The site on this ArsR family transcriptional regulator from Methanomicrobia posed a mixed chemical problem. Its largely helical surface set aromatic and aliphatic side chains beside charged ones, so a nanobody had to cover greasy patches without stranding a charge.

Target sequence: MKMNMILRILEDQYPHSVSAMEIASLVNVPVEKVELFLRFLAKYGFITHDEKRKTAVMCADFFLLEENEED

Starting nanobody: QVQLVESGGGSAQPGGSLRLSCAVSGSIDNLISMGWFRQAPGKQRELVARIISGGSRTNYADSVKGRFTISRDNGWNTVYLQSNSLKPEDSAVYYCNVIIFDDELDEMNNYWGQGTQVTVSS

Predicted structure:
């Protein structure tokens, strides 16, 4: 689903911020909906959302799992 | 409608281990995260561990880092918590949590299990 793509973009770009406009273009979703989703992600503590700059970045306290052995 | 059923709770000695499981039934389209919270008597519910669906990043409470490991199956139908080196302060009711985005209503929905008791003797 497109929401998983948004999460993937944020995870892959960490520790760098990503703009809502760039996310919207990449996943082909209106920027208003991306902004709404980013606000929810920030509320739940997954990301830091800069509402002035319209950017987001994963919170630093999320770490990669040991990857390819996942069932 | 999403339903969560925890299992694997019980009693342990200090230094022991328990493996908690949470079976998720129903539609998990637009799954955001799966995780475990716990609540001891007289305390607020606290995060133990959670995993984000996008790329498998995890977050652990400081009190369990290095001792607990969250994992899930490939289909996101089950989330696990491997709880090692248990301490009496780990005693609590452990709750499975799932967060799903409702794309039609533009809402985040939290789903909780009924909880499973973990008791570590002192």
């Amino acid at each position: 689903m497109k929401m998983n793509m948004i999460l993937r973009i944020l995870e892959d770009q960490y520790p760098h911020s990503v703009s809502a406009m760039e996310i919207a273009s990449l996943v082909n979703v209106p920027v208003e909906k991306v902004e709404l989703f980013l606000r929810f992600l920030a509320k739940y503590g997954f990301i830091t959302h800069d509402e002035k700059r319209k950017t987001a970045v994963m919170c630093a306290d999320f770490f990669l799992l040991e990857e390819n052995e996942e069932d | 409608q999403v339903q969560l059923v925890e299992s694997g709770g019980g009693s342990a000695q200090p230094g022991g281990s328990l493996r908690l499981s949470c079976a998720v039934s129903g539609s998990i389209d637009n799954l955001i995260s799966m995780g475990w919270f716990r609540q001891a008597p007289g305390k607020q519910r606290e995060l133990v561990a959670r995993i984000i669906s996008g790329g498998s990043r995890t977050n652990y409470a400081d009190s369990v880092k290095g001792r607990f490991t969250i994992s899930r199956d490939n289909g996101w139908n089950t989330v696990y918590l491997q709880s090692n080196s248990l301490k009496p302060e780990d005693s609590a009711v452990y709750y499975c949590n799932v967060i799903i985005f409702d794309d039609e209503l533009d809402e985040m929905n939290n789903y909780w299990g009924q909880g499973t008791q973990v008791t570590v003797s002192s």

All structures and binding effects described here were computed, and none is an experimental finding. Numbering runs sequentially along each chain and follows no antibody scheme.

At the start, the binder's CDR2 lay against target Leu7, Glu11, Phe46 and Phe62, while CDR3 covered target Phe37, Phe40 and Tyr44. Every swap was made in the binder, and each variant was built on and compared with the reference, the best design up to that point.

## Variant 1

Swapping isoleucine 51 to threonine and methionine 108 to glutamate left predicted binding about the same. Ile51 had only grazed the target, but Met108 had rested on target Phe40 and Tyr44. Neither replacement kept a steady contact. The pose shifted and binder Ile32 reached target Met3 and Phe40, which may have offset the loss.

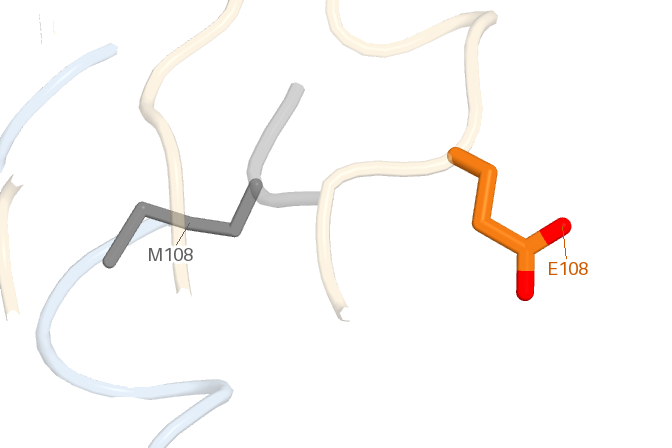
Methionine 108 to glutamate, with the old binder laid onto the new pose, the old side chain gray and the new one orange; target residues, blue in close-ups, are too distant to appear. Each close-up shows one of several predicted models, with close polar atoms joined by dashes; the text counts only contacts that most of the models share.

## Variant 2

With threonine 58 to leucine and asparagine 59 to histidine, the calculation showed no real preference. Leu58 lacked the threonine's hydroxyl bond to the backbone of target Phe63, but kept the main-chain pairing. His59 stayed against target Phe62 and hydrogen-bonded to the Asp61 backbone, so one polar contact roughly replaced another.

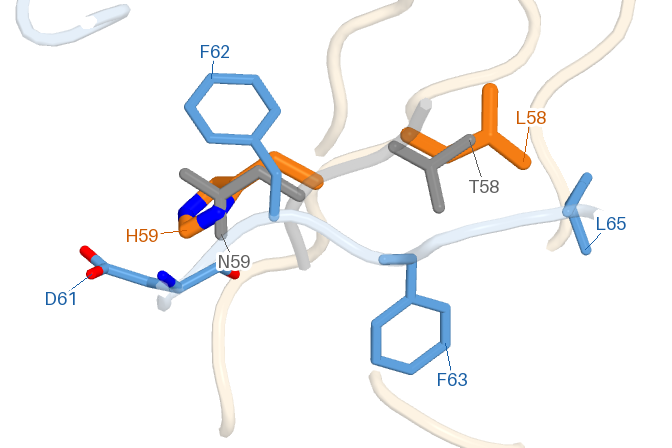
Threonine 58 to leucine and asparagine 59 to histidine, beside target Asp61, Phe62, Phe63 and Leu65.

## Variant 3

Glycine 54 to alanine and glycine 55 to histidine made predicted binding stronger. These CDR2 glycines had offered only backbone hydrogen bonds to target Glu11. Ala54 now packed against target Asn4 and Leu7 and bonded through its backbone to Arg8, while His55 covered target Leu7, Glu11 and Met58. The pair probably filled space that glycine had left empty. This became the reference.

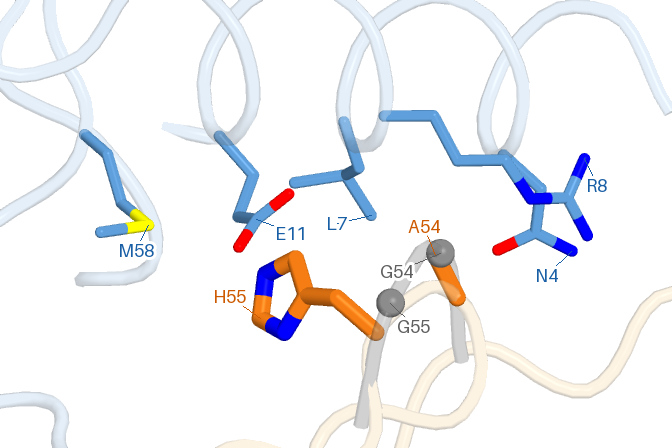
Glycine 54 to alanine and glycine 55 to histidine, with target Asn4, Leu7, Arg8, Glu11 and Met58.

## Variant 4

Histidine 55 to arginine, together with aspartate 103 to tyrosine, gave a poorer predicted binder. Arg55 formed a salt bridge with target Asp12, but left Leu7 and Met58 and brought its positive charge close to target Arg8. In the shifted pose, Tyr103 traded a hydrogen bond to the target's Met1 backbone for contacts with Met3 and Lys33. Repulsion and lost packing at position 55 were plausible costs, though the two swaps were not separated.

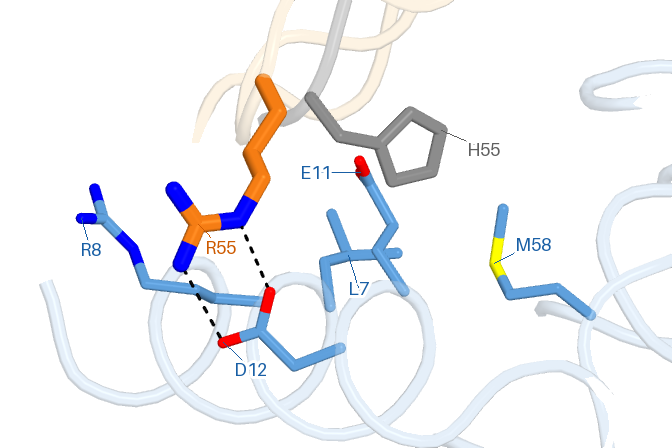
Histidine 55 to arginine, among target Leu7, Arg8, Glu11, Asp12 and Met58.

## Variant 5

Isoleucine 32 to glutamate, serine 33 to asparagine, isoleucine 52 to aspartate and serine 56 to threonine were strongly disfavored by the calculation. The complex could not be modelled with confidence, so there were no new contacts to interpret. Both isoleucines had leaned on target Phe46, with Ile32 also touching Met3 and Ile52 touching Phe62. Carboxylates are costly to bury against such side chains, which was the likeliest explanation.

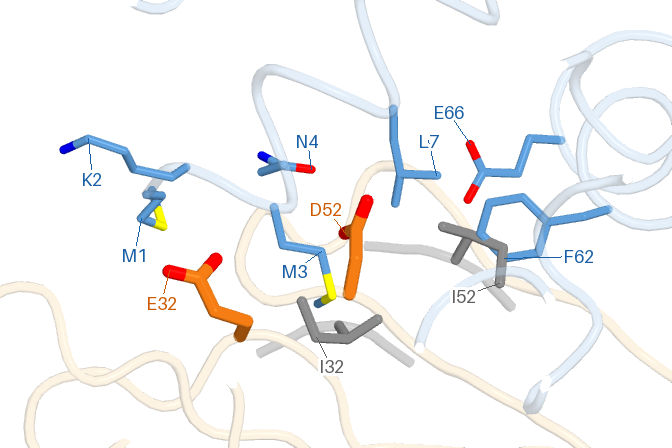
Isoleucine 32 to glutamate and isoleucine 52 to aspartate, with target residues including Met3, Leu7 and Phe62.

## Variant 6

The modelled interface improved with isoleucine 52 to leucine, serine 53 to valine and isoleucine 99 to leucine. Leu52 kept target Phe46 and Phe62 and also reached Leu7. Val53 only brushed target Asn4, and Leu99 held the same partners as before, target Tyr44 and Phe46. Elsewhere, binder Met108 gained target Met3, while Thr58 lost its backbone pairing with target Phe63. Leucine's different branching may have fitted the hydrophobic surface better, although no single swap could be credited. All three were carried forward in the new reference.

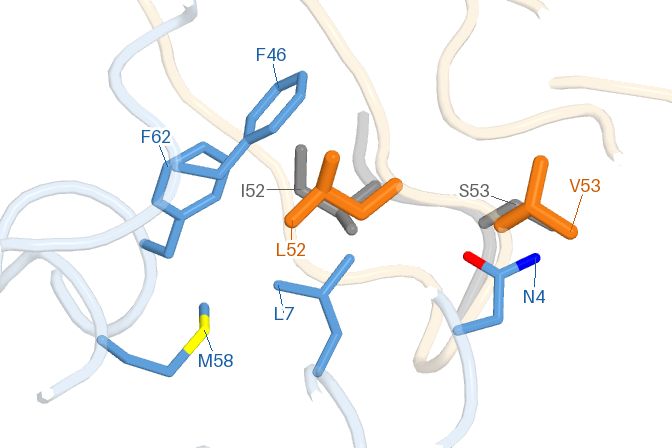
Isoleucine 52 to leucine and serine 53 to valine, near target Asn4, Leu7, Phe46, Met58 and Phe62.

## Variant 7

Predicted binding was much weaker after serine 33 to threonine and histidine 55 to tyrosine. Both new residues kept their predecessors' partners: target Phe46 for Thr33, and target Leu7, Glu11 and Met58 for Tyr55. However, the pose moved, and binder Arg50 lost its packing against target Phe46 and its hydrogen bonds to the Tyr44 and Gly45 backbone. Extra bulk at either position may have displaced it.

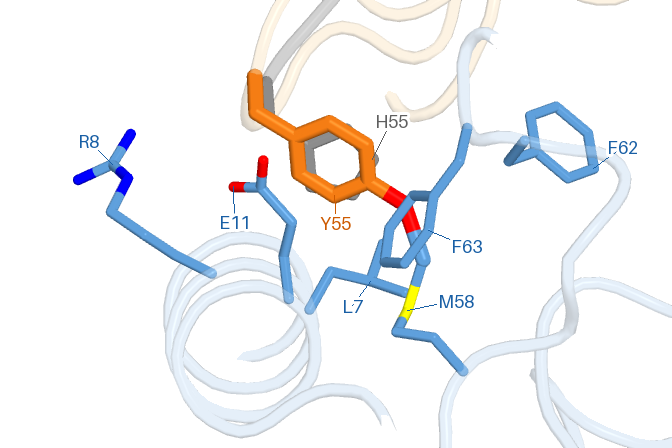
Histidine 55 to tyrosine, with target residues including Leu7, Arg8, Glu11 and Met58.

## Variant 8

Alanine 54 to phenylalanine and arginine 57 to tryptophan made little difference to predicted binding. Phe54 extended its packing to target Met5 and Arg8. Trp57 gave up the salt bridge to target Glu11 but spread over a wider surface, including Tyr14, Met58 and Leu64. As the pose shifted, binder His55 came away from target Leu7 and Met58, so the added aromatic contact seemed only to balance what was lost.

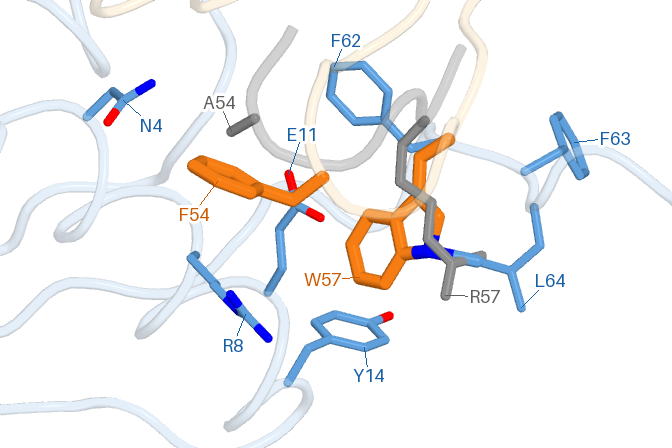
Alanine 54 to phenylalanine and arginine 57 to tryptophan, against target residues including Asn4, Arg8, Glu11, Tyr14 and Phe62.

## Variant 9

Leucine 31 to phenylalanine, leucine 52 to serine, arginine 57 to threonine and phenylalanine 101 to isoleucine were together expected to hurt badly. The binder took up a different pose. Phe31 lost the backbone bond to target Asn4, and Ser52 no longer reached target Leu7 or Phe46. Thr57 lacked the salt bridge to target Glu11, and Ile101 fell short of target Phe40. Shrinking three contacting side chains at once probably left too little to hold the original orientation.

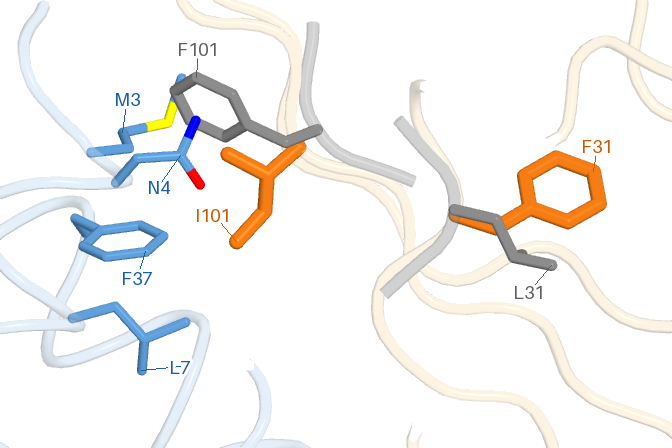
Leucine 31 to phenylalanine and phenylalanine 101 to isoleucine, with the old binder laid onto the new pose, near target Met3, Asn4, Leu7 and Phe37.

## Variant 10

The modelled interface deteriorated sharply with threonine 58 to isoleucine and leucine 99 to tyrosine. Ile58 regained the backbone pairing with target Phe63, and Tyr99 still lay against target Tyr44 and Phe46. Elsewhere, binder Ala54 lost target Asn4 and Leu7, and Arg50 lost its bond to the target's Gly45 backbone. A ring at position 99 may have crowded its aromatic neighbours, but the contacts did not clearly account for so large a drop.

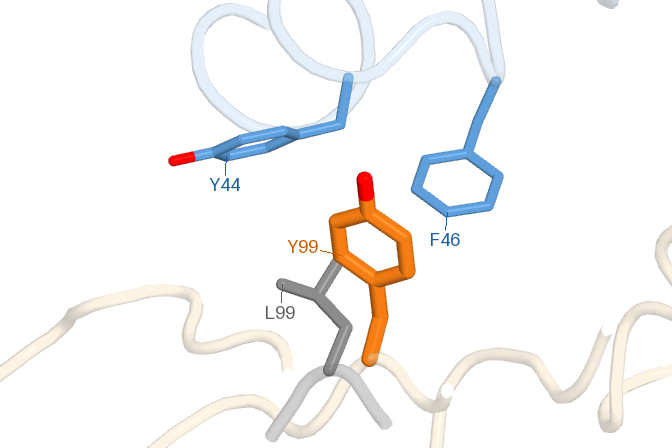
Leucine 99 to tyrosine, beside target Tyr44 and Phe46.

## Variant 11

Histidine 55 to leucine with arginine 57 to tyrosine produced a far poorer predicted binder. Leu55 touched target Arg8 and Glu11 but missed the hydrophobic Leu7 and Met58. Tyr57 stayed on target Phe62 and Phe63, with a hydrogen bond to Glu11 replacing the salt bridge. Binder Ala54 also lost target Leu7. Since tryptophan had been tolerated at position 57, the missing charge alone seemed an incomplete explanation.

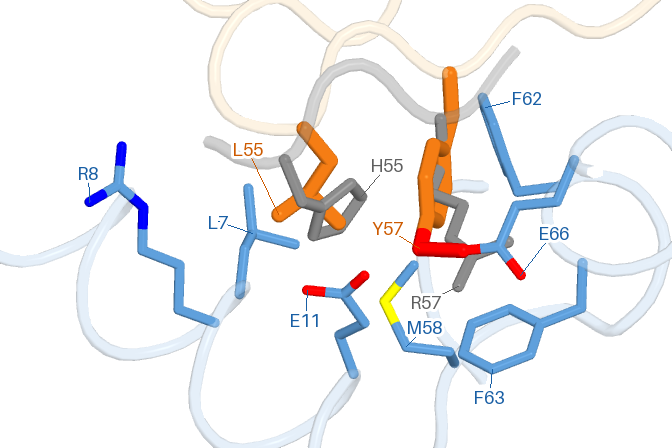
Histidine 55 to leucine and arginine 57 to tyrosine, with target residues including Leu7, Glu11, Met58, Phe62 and Phe63.

## Variant 12

Isoleucine 28 to leucine, histidine 55 to isoleucine and asparagine 110 to glutamate were about neutral in the calculation. Position 28 made no lasting contact in either form. Ile55 kept all the histidine's partners and added target Arg8, while binder Arg57 gained a bond to the target's Phe62 backbone. Against this, Glu110 dropped the hydrogen bond to target Tyr44, and binder Leu31 lost its bond to target Asn4.

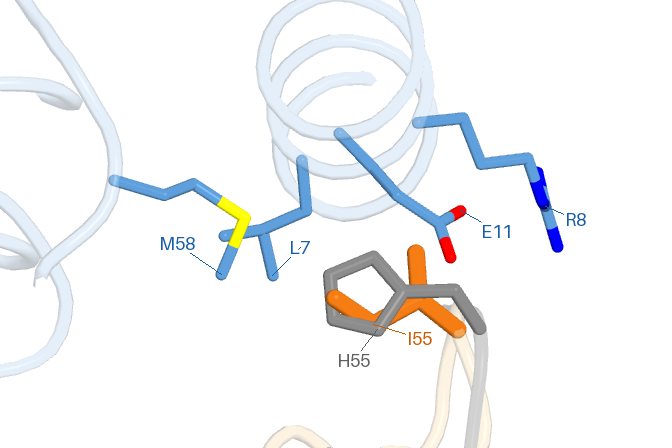
Histidine 55 to isoleucine, against target Leu7, Arg8, Glu11 and Met58.

## Variant 13

Predicted binding barely moved with histidine 55 to threonine and glutamate 107 to threonine. Thr55 held target Leu7 and Glu11 but not Met58, which binder Arg57 picked up as the pose shifted. Position 107 merely skimmed target Phe40 before and after. A small, branched residue thus appeared acceptable at position 55.

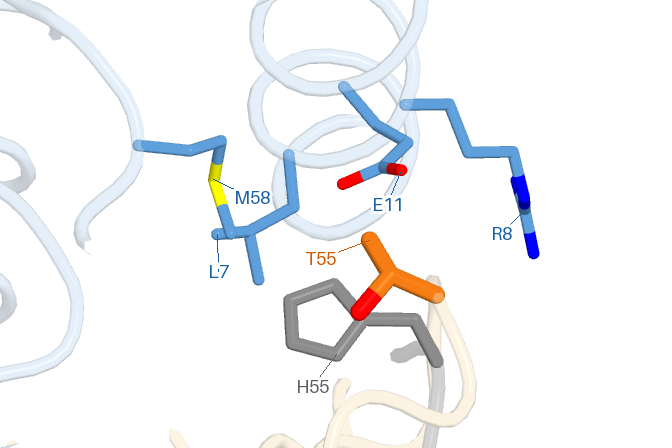
Histidine 55 to threonine, near target Leu7, Arg8, Glu11 and Met58.

## Variant 14

Histidine 55 to isoleucine, threonine 58 to alanine, glutamate 107 to threonine and asparagine 110 to glutamate were favored by the calculation. Ile55 again covered target Leu7, Arg8, Glu11 and Met58, and binder Arg57 again bonded to the target's Phe62 backbone. The other three positions hardly touched the target, Glu110 having given up the bond to target Tyr44.

Unlike in variant 12, binder Leu31 kept its bond to target Asn4. Only Ala58 had not already appeared in a neutral variant, but it was never tested alone, and its faint contacts did not explain the gain. This combination became the reference.

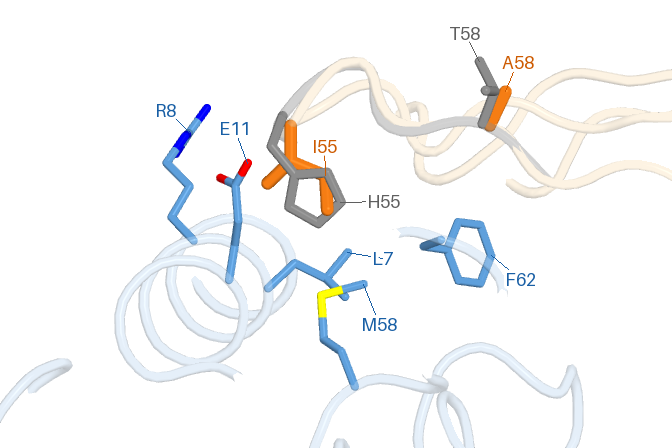
Histidine 55 to isoleucine and threonine 58 to alanine, with target Leu7, Arg8, Glu11, Met58 and Phe62.

## Variant 15

Leucine 105 to arginine and asparagine 109 to aspartate left the modelled interface essentially unchanged. Neither CDR3 position engaged the target steadily before or after, so the new charges presumably stayed in solvent.

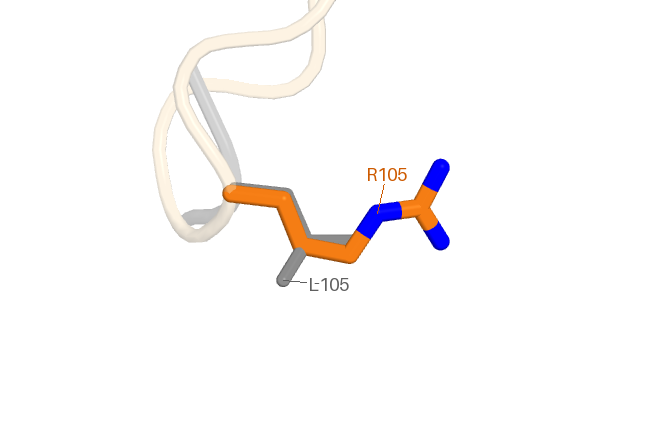
Leucine 105 to arginine, with no target residue near enough to be drawn.

## Variant 16

After leucine 52 to serine, alanine 54 to glycine, isoleucine 55 to glycine and alanine 58 to threonine, predicted binding was far weaker. Ser52 retained target Phe46 but lost Leu7 and Phe62. Gly54 offered backbone bonds to target Asn4 and Arg8 in place of packing, and Gly55 scarcely reached the target. Position 58 remained marginal. Stripping these side chains from CDR2 probably left the patch around target Leu7 uncovered.

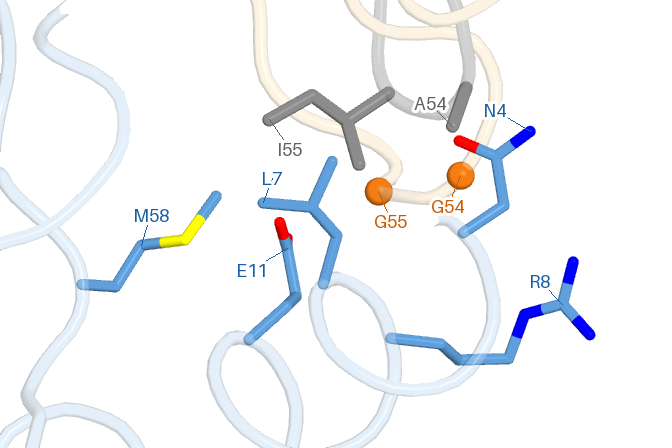
Alanine 54 to glycine and isoleucine 55 to glycine, beside target Asn4, Leu7, Arg8, Glu11 and Met58.

## Variant 17

The calculation heavily disfavored isoleucine 55 to tyrosine, arginine 57 to serine, phenylalanine 101 to leucine and aspartate 106 to threonine. Tyr55 kept its packing partners and added bonds to the target's Leu7 and Arg8 backbone, while Leu101 still met target Met3, Phe37 and Phe40. Ser57 and Thr106, however, lost the salt bridges to target Glu11 and Lys33, respectively, and most of their packing. Those losses were the most visible cost, though Tyr55 had also featured in variant 7.

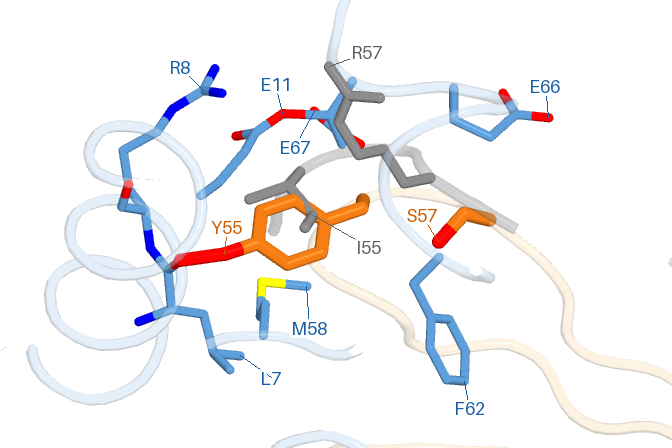
Isoleucine 55 to tyrosine and arginine 57 to serine, with target residues including Leu7, Arg8, Glu11, Met58 and Phe62.

## Variant 18

Serine 33 to arginine, arginine 50 to lysine and leucine 99 to histidine yielded a much poorer predicted binder. All three positions had bordered target Phe46, and only Arg33 still packed against it. Lys50 lost the hydrogen bond to the target's Tyr44 backbone, and His99 kept only Tyr44. Lysine preserves arginine's charge but lacks its flat guanidinium group, which may have mattered beside an aromatic ring.

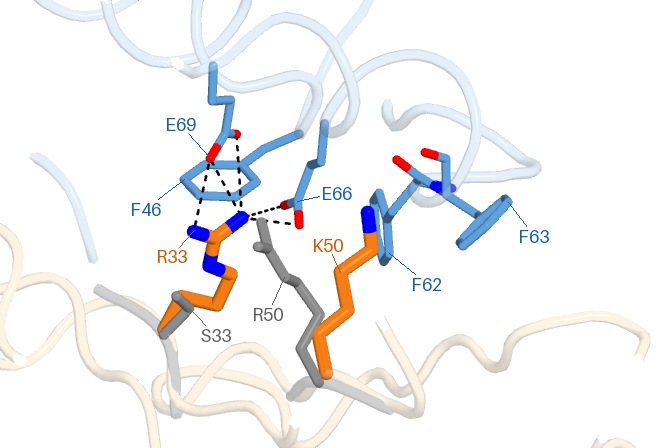
Arginine 50 to lysine and serine 33 to arginine, with the old binder laid onto the new pose, near target residues including Phe46, Phe62 and Glu66.

## The final design

Variant 14 was the best overall, with a confidently modelled interface and far stronger predicted binding than the starting nanobody. It had accumulated Leu52, Val53, Ala54, Ile55, Ala58, Leu99, Thr107 and Glu110.

Final nanobody: QVQLVESGGGSAQPGGSLRLSCAVSGSIDNLISMGWFRQAPGKQRELVARILVAISRANYADSVKGRFTISRDNGWNTVYLQSNSLKPEDSAVYYCNVLIFDDELDTMNEYWGQGTQVTVSS

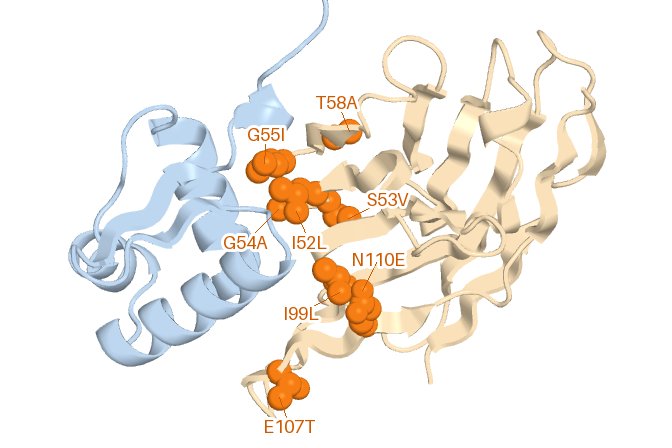
The whole final complex, with the target pale blue, the binder pale orange and side chains that differ from the start as orange spheres.

Because swaps always came in groups, the lessons for single positions remained inferences. The predictions favored a snug, largely aliphatic CDR2: leucine at 52 between target Leu7, Phe46 and Phe62, alanine at 54 against target Asn4 and Arg8, and isoleucine at 55 reaching target Leu7 and Met58. Around target Tyr44 and Phe46, they favored keeping the binder's small Ser33, its Arg50 and an aliphatic residue at 99.

The best models also kept binder Ile32, Phe101 and Met108 on the hydrophobic patch formed by target Met3, Phe37 and Phe40. Two salt bridges accompanied this packing, binder Arg57 to target Glu11 and binder Asp106 to target Lys33, although a broad tryptophan was tolerated at 57.

The calculations disfavored variants with acids at binder positions 32 and 52, serine at 52, short side chains at 57, rings at 99, or arginine, tyrosine or leucine at 55. What they favored was close-fitting nonpolar cover for the target's hydrophobic patches, with charges placed where they met an opposite partner.